Student: How does a nanobody grip a surface that mixes greasy side chains, charged groups and glycine-rich loops with exposed backbone?

Tutor: It has to cover the greasy parts without stranding polar groups that give up their water. That is the problem posed by our target, a metallo-beta-lactamase domain protein from Amygdalobacter. Every structure and outcome here comes from a computer prediction, not from a laboratory measurement.

Student: These are the sequences, each numbered straight through, without an antibody numbering scheme.

Target: MYQLCKLAVSTPLLQVYEQKGKDSSCNSYLIDLSDAAYVIDPAWAPTIWENLADKVRLLFATHGHYDHIKECDNWRSAFPSVKLCVEKDEAEHMQHADTNVSWLFGDEVNFNAPDRLLSPNEVIQLAPEVELKLLHTPGHTPGSACYLLSTKTEGALCLFTGDTLFAGSIGRVDFPGGNAAMMKSTMDYMCSLAAEEHLPQNLPVFPGHGVSTTLELECENNLFLTGILHI

Starting nanobody: QVQLVESGGGLVQPGRSLRLSCAASGYPFFEFLMAWYRQAPGKQRELVASITWNGITYYADSVKGRFTISRDNGKNTVYLQMNSLKPEDTAVYYCNVNAQLYWGQGTQVTVSS

In silico complex, binder last:
């Protein structure tokens, strides 16, 4: 049973939908613009998005683990014009079953190569007024990324954090390509973002697993970010 | 379907021990921090203990030294060993995954003479 939920992202220019994670699929998000749409973490088949799937242009992966990208090749087969974007350090990881950890889910999948490699701080123009910025946040995987959605008039709207930051937790760092020291640096970076990017106090965070949160709440209370709990 | 089933609660005298278990199914919980919370009547739900995927633990000050959290990832189960129980430990104890992702129905612990 699929659960598609319209998120409270306040703007006349776009809507954000969530398919909440279940079984071996993460939370996935769709950014719906009037004449185009974009998916964060293609973990669910196109049919879950109903008629919105017809206008999807790009898939963005927060990282290359199976439960985040498991439908990426099915998307590109069903819609040959749809392209997959990942942070450049994740391309090799996603293509091998042992590094994408598909074996943990009872599968052995080598995904096809991504179509676009993104660099740290790269800005992708989704529409003239709408941007998606890649924040390189390694630690869970080498090419883990968060995506910052913003508009020119309203600024930052929300942050898609994949398995870097959860409500009250972080992604584990002991899978292939994981790195505890990098995750520590990433946690420090995440807490500096509000000042450096002039983000709203209660910026929504939409993680790869679990419930939504805000960046301020996590920086104030997350045991890993406050340093109370160490990796 | 995701389920968290707590067990092991009951009525005990002060100074005694109980062991709570939480069996998880329908989701790969090995990826996540797991925790025990408790809620006494008229109070907010509070974090008691948590444990990471690789065994790093946290305890609230009120239970430190008396309670021990552990997990068995092969059985998707988290445990709370509660020693030297006090009347103020009386609460419904809840198992939780990844802060607020999923909650069990709770198991009652009552410490009374």
């Amino acid at each position: 049973m699929y659960q598609l939920c319209k998120l409270a992202v306040s703007t006349p220019l776009l809507q954000v939908y969530e398919q909440k994670g279940k079984d071996s699929s993460c939370n996935s998000y769709l950014i719906d613009l009037s004449d185009a749409a974009y998916v964060i973490d293609p973990a669910w088949a196109p049919t879950i998005w109903e008629n919105l799937a017809d206008k999807v242009r790009l898939l963005f992966a927060t990282h290359g683990h199976y439960d985040h990208i498991k439908e990426c090749d099915n998307w590109r087969s069903a819609f040959p014009s749809v392209k997959l974007c990942v942070e450049k350090d994740e391309a090799e990881h996603m293509q091998h079953a042992d590094t994408n950890v598909s074996w943990l889910f009872g599968d052995e999948v080598n995904f096809n190569a991504p179509d676009r490699l993104l660099s740290p701080n790269e800005v992708i123009q989704l529409a003239p007024e709408v941007e998606l910025k890649l924040l390189h946040t390694p630690g869970h995987t080498p090419g883990s990324a968060c995506y910052l959605l913003s508009t020119k008039t309203e600024g930052a709207l929300c942050l898609f954090t994949g398995d870097t930051l959860f409500a009250g937790s972080i992604g584990r760092v002991d899978f292939p390509g994981g790195n505890a020291a990098m995750m520590k640096s990433t946690m420090d970076y995440m807490c500096s973002l509000a000042a450096e990017e002039h983000l709203p106090q209660n910026l929504p965070v939409f993680p790869g697993h679990g419930v939504s949160t805000t960046l301020e709440l996590e920086c104030e209370n997350n045991l890993f970010l406050t340093g109370i709990l160490h990796i | 379907q995701v389920q968290l089933v707590e067990s092991g609660g009951g009525l005990v005298q002060p100074g005694r021990s109980l062991r709570l278990s939480c069996a998880a199914s329908g989701y790969p919980f090995f990826e996540f921090l797991m925790a025990w919370y408790r809620q006494a009547p008229g109070k907010q739900r509070e974090l008691v203990a948590s444990i990471t995927w690789n065994g790093i633990t946290y305890y609230a000050d009120s239970v430190k030294g008396r309670f021990t959290i552990s997990r068995d990832n092969g059985k998707n189960t988290v445990y709370l060993q509660m020693n030297s129980l006090k009347p103020e430990d009386t609460a419904v104890y809840y198992c939780n995954v990844n802060a607020q992702l999923y909650w069990g129905q709770g198991t009652q612990v009552t410490v009374s003479s």

The first round changes the binder's glutamine 100 to arginine, in CDR3. What happens?

Tutor: Predicted affinity falls. Neither the starting design nor the variant has a reliable placement on the target, so contacts cannot tell us why. The start remains the working design.

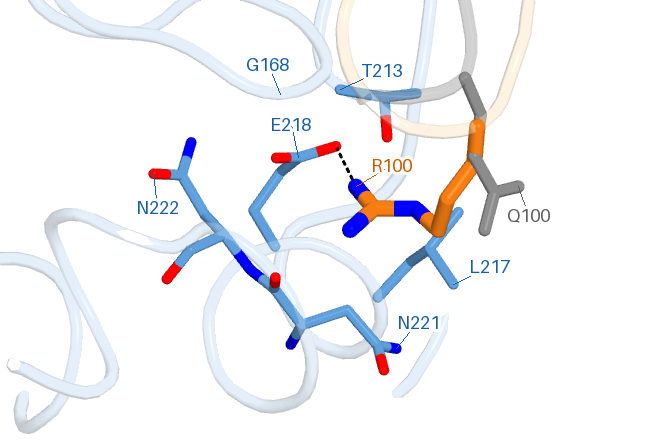
Glutamine 100 to arginine near target Thr213, Leu217 and Glu218, with the old binder laid onto the new pose; the old side chain is gray, the new one orange and the target's residues blue. Here and below, any dashes link polar atoms that lie close in one sampled model; the text follows the consensus of the predictions, so the two can differ.

Student: What about phenylalanine 30 to aspartate, in CDR1?

Tutor: The modelled interaction gets weaker, so Phe30 stays. Trading an aromatic ring for a charge may remove useful nonpolar surface, but both poses are too uncertain to confirm that.

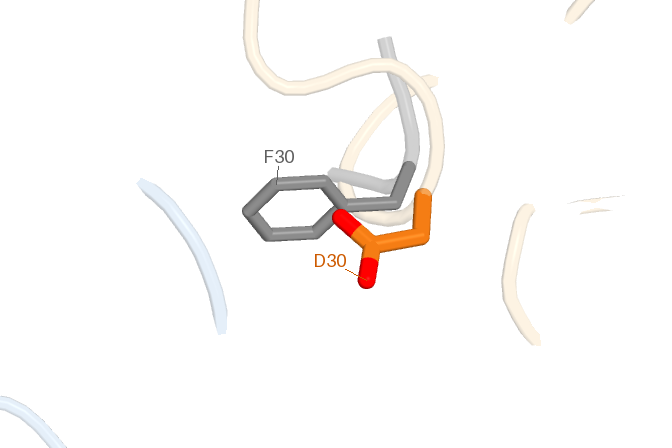
Phenylalanine 30 to aspartate, with the old binder laid onto the new pose and no target residue close enough to draw.

Student: And isoleucine 56 to histidine, in CDR2?

Tutor: That is expected to reduce affinity, and we keep Ile56. Histidine is flatter and more polar, but with the docking unresolved, I cannot name a lost contact.

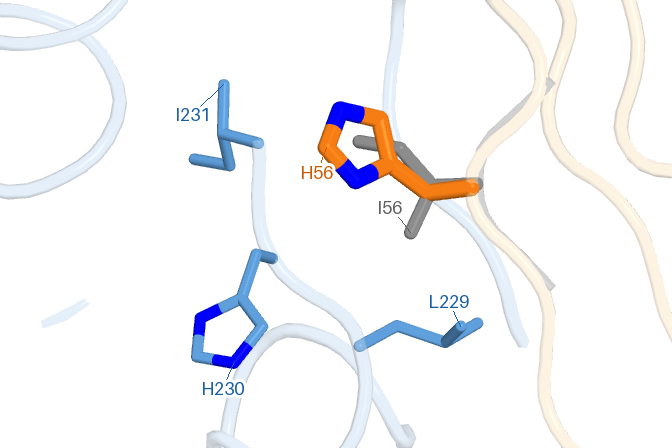
Isoleucine 56 to histidine, with target Leu229, His230 and Ile231.

Student: In the same loop, how does tyrosine 58 to glutamate fare?

Tutor: Predicted affinity drops, and the change is discarded. A broad ring gives way to a carboxylate that is costly to bury, though again there is no trustworthy pose to test that explanation.

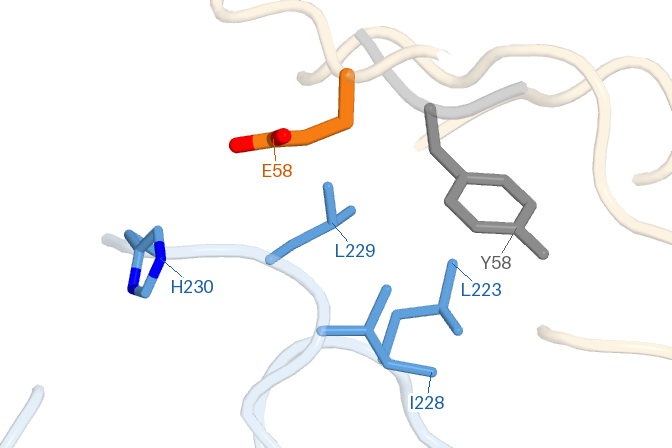
Tyrosine 58 to glutamate, with target Leu223, Ile228 and Leu229.

Student: What does proline 28 to glycine do in CDR1?

Tutor: It weakens the modelled interaction, so Pro28 is retained. Glycine could loosen a loop that proline restrains, but that is general chemistry, since neither version docks convincingly.

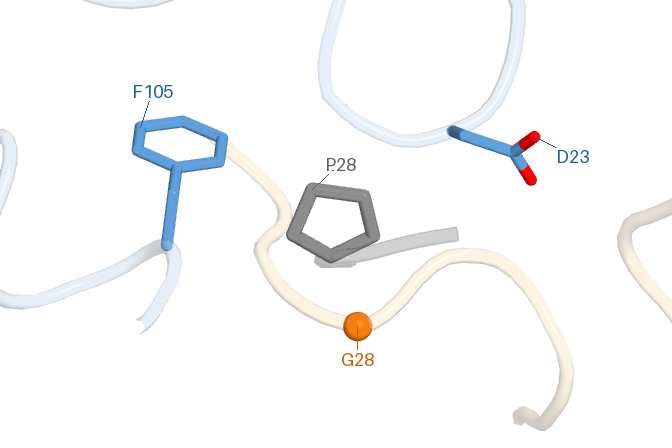
Proline 28 to glycine, with target Asp23 and Phe105.

Student: Next is glutamate 31 to glutamine, also in CDR1.

Tutor: Predicted affinity rises, and this becomes the working design. The binder now settles into a credible pose, with Gln31 grazing the target's Asp67, Phe105, Asp163, Arg172 and His209. Glutamine keeps roughly the same shape without the negative charge. Its contacts are light, so I infer that the benefit is relief from repulsion by the two aspartates, despite the nearby arginine.

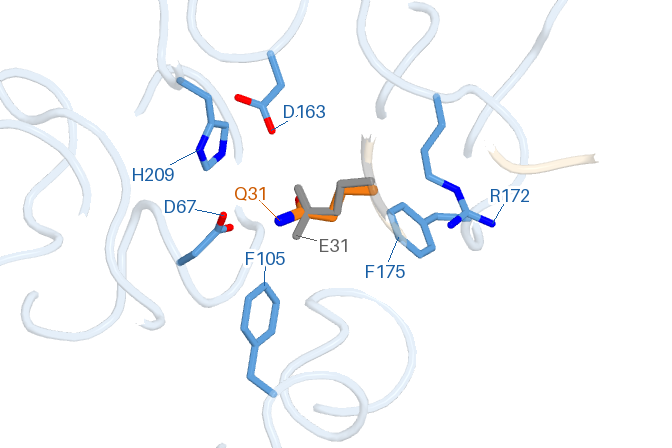
Glutamate 31 to glutamine, with target Asp67, Phe105, Asp163, Arg172 and His209.

Student: With Gln31 in place, what about tyrosine 102 to leucine, in CDR3?

Tutor: The modelled interaction weakens, and the pose becomes uncertain again. Tyr102 only brushes the target's Gly21, which hardly explains the loss. We keep the tyrosine.

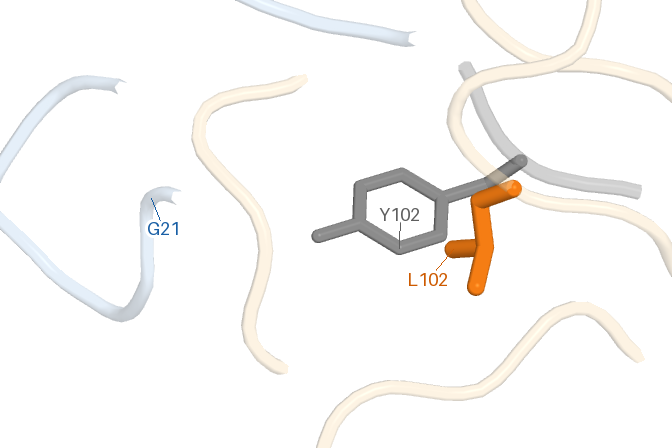
Tyrosine 102 to leucine, with target Gly21.

Student: And its neighbour, leucine 101 to serine?

Tutor: Predicted affinity rises sharply, and Ser101 joins the working design. Leucine rests against the target's His209 and Gly210. Serine keeps the Gly210 contact and hydrogen bonds to the backbone of Val211.

Other hydrogen bonds appear too. The binder's Gly26 and Gln100 pair backbone to backbone with target Asp23 and Ala167, respectively, and Tyr102 bonds to the Gly210 backbone. The bond from binder Asn98 to target Ser169 is lost. A small polar residue probably lets CDR3 nestle against the exposed backbone of these loops.

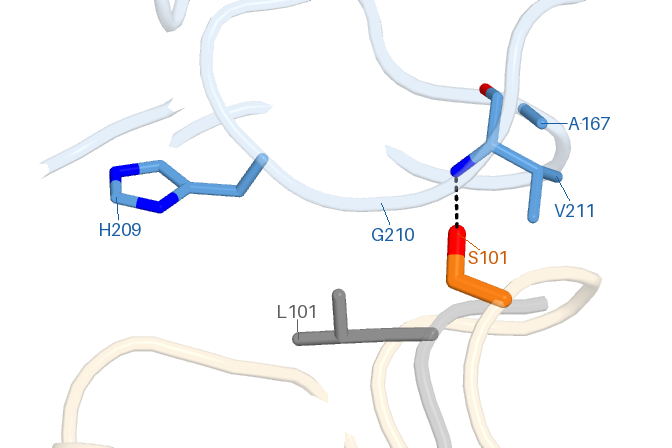
Leucine 101 to serine, with target Ala167, His209, Gly210 and Val211.

Student: Now glutamine 100 to serine?

Tutor: The modelled interaction gets much weaker, so Gln100 stays. Glutamine lies against target Ala167 and shares a backbone hydrogen bond with it, whereas serine merely skims Gly210 and Val211. Binder Gly26 also loses its bond to Asp23, and Tyr27 leaves target Gly21 and Lys22. New packing, of binder Tyr58 on Leu223 and Ala99 on Ala167, does not compensate. Serine has the same backbone, so the longer side chain seems to help hold the loop in register.

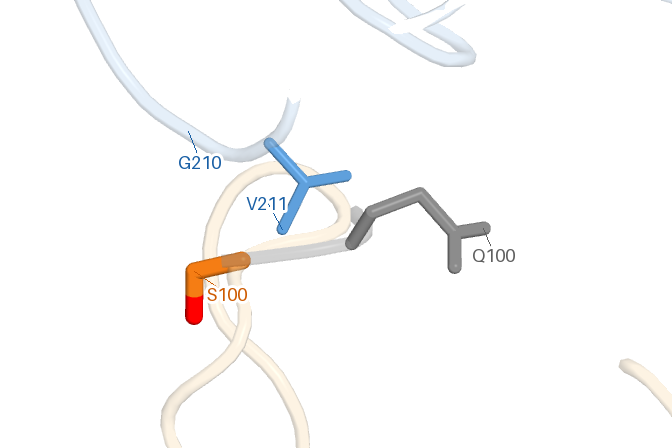
Glutamine 100 to serine, with target Gly210 and Val211 and the old binder laid onto the new pose.

Student: What about glutamine 100 to arginine, this time on the current working design?

Tutor: Here it is expected to enhance affinity, and it is carried forward. Arginine preserves both interactions with Ala167. It also packs against the target's Leu217, hydrogen bonds to Thr213 and forms a salt bridge with Glu218, so both its hydrocarbon stem and its charged tip find partners.

The same change lowers predicted affinity in the starting design, which lacks Gln31 and Ser101. Presumably arginine pays off only once the loop is seated within reach of those partners.

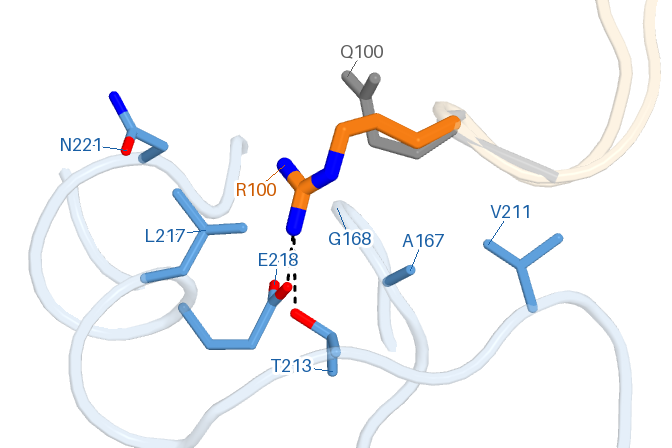
Glutamine 100 to arginine, with target Ala167, Thr213, Leu217 and Glu218.

Student: How does alanine 99 to glutamine do, just beside it?

Tutor: Predicted affinity declines, and we keep Ala99. Alanine sits against target Gly168. Glutamine adds a contact with Ser169, and binder Trp53 gains one with Ile231. However, the Gly26 bond to Asp23 disappears, as does the packing of binder Leu33 on target Leu229. The extra bulk may nudge the whole binder out of position.

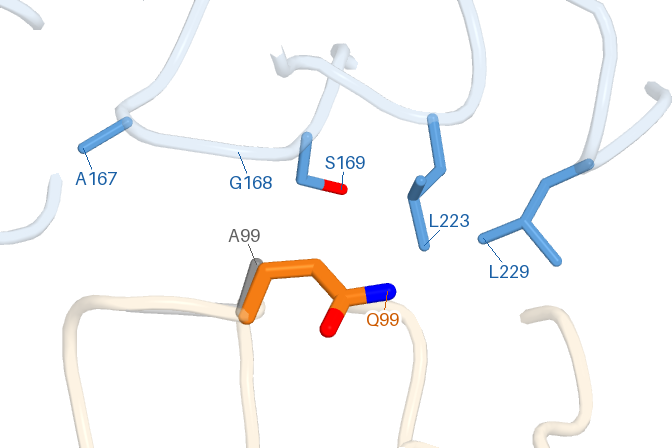
Alanine 99 to glutamine, with target Gly168, Ser169 and Leu229.

Student: What about serine 50 to threonine, in CDR2?

Tutor: It is expected to reduce affinity greatly, so Ser50 remains. Serine lightly touches target Leu229, and threonine grazes Leu223 as well. Elsewhere, binder Phe30, Leu33 and Asn98 gain packing on Phe175, Leu223 and Ser169, respectively. But binder Tyr27 loses its packing on Gly21 and Lys22 and its hydrogen bond to His209. One added methyl group may tilt the binder enough to pull CDR1 from those partners.

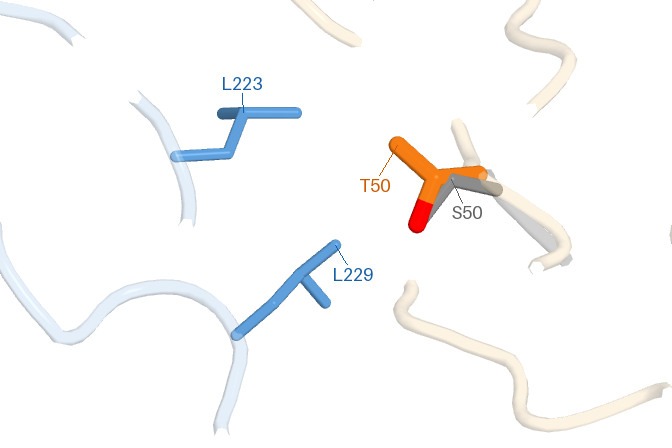
Serine 50 to threonine, with target Leu223 and Leu229.

Student: And asparagine 54 to arginine, in that same loop?

Tutor: The modelled interaction weakens substantially, and the change is dropped. Both residues make only glancing contact with target Asp174, and arginine forms no salt bridge with it. The contacts leave a loss this large unexplained.

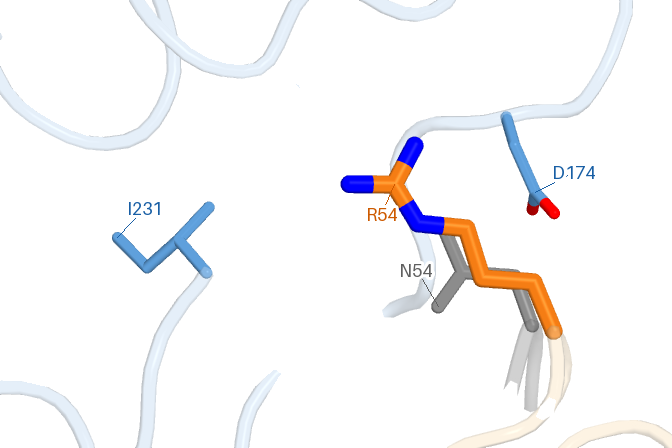
Asparagine 54 to arginine, with target Asp174 and Ile231.

Student: What happens with tryptophan 53 to arginine, next door?

Tutor: Predicted affinity falls steeply, and we keep Trp53. Its rings lie against the target's Gly171, Arg172 and Phe224, while the variant has no dependable pose. Arginine likely cannot replace that broad, flat surface, and its charge may be repelled by Arg172.

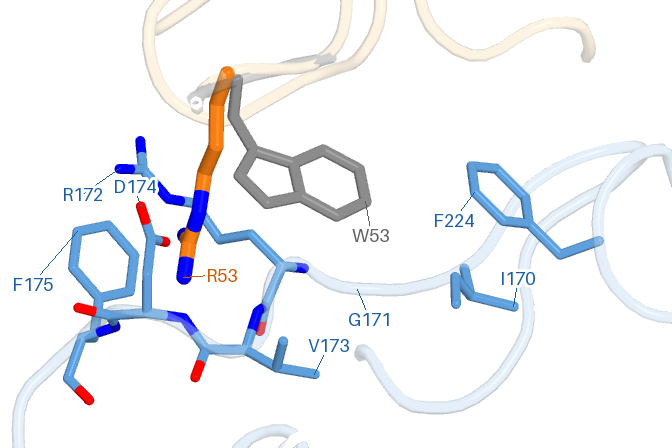
Tryptophan 53 to arginine, with target Gly171, Arg172 and Phe224 and the variant laid onto the earlier design's pose.

Student: Which design comes out best overall?

Tutor: The one carrying Gln31, Arg100 and Ser101. Its predicted affinity is far above that of the start, and its interface is modelled with confidence.

Final nanobody: QVQLVESGGGLVQPGRSLRLSCAASGYPFFQFLMAWYRQAPGKQRELVASITWNGITYYADSVKGRFTISRDNGKNTVYLQMNSLKPEDTAVYYCNVNARSYWGQGTQVTVSS

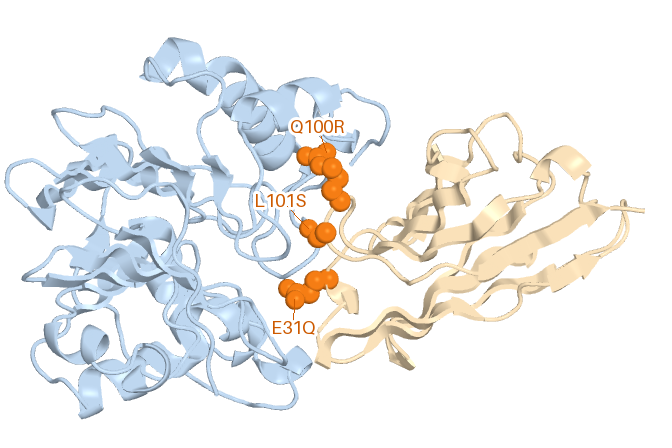
The whole final complex, with the target pale blue, the binder pale orange and the side chains changed at positions 31, 100 and 101 as orange spheres.

Student: So what does this target want from a binder?

Tutor: The predictions favor rings and nonpolar side chains across CDR1 and CDR2. Binder Pro28 and Phe30 cover target Phe105, Trp53 covers Gly171, Arg172 and Phe224, and Tyr58 meets Ile228 and Leu229. Tyr27, Phe32 and Leu33 add packing, though no round tests them directly.

In CDR3, they favor close polar contacts: small Ser101 and aromatic Tyr102 bonding to target backbone, and, once the loop is seated, long, positive Arg100 reaching Glu218. Position 31 does better as a neutral amide near the target's aspartates.

They disfavor negative charge at 31, extra bulk at 50 and 99, a short side chain at 100, arginine at 54, and giving up the rings at 28, 30, 53, 58 or 102.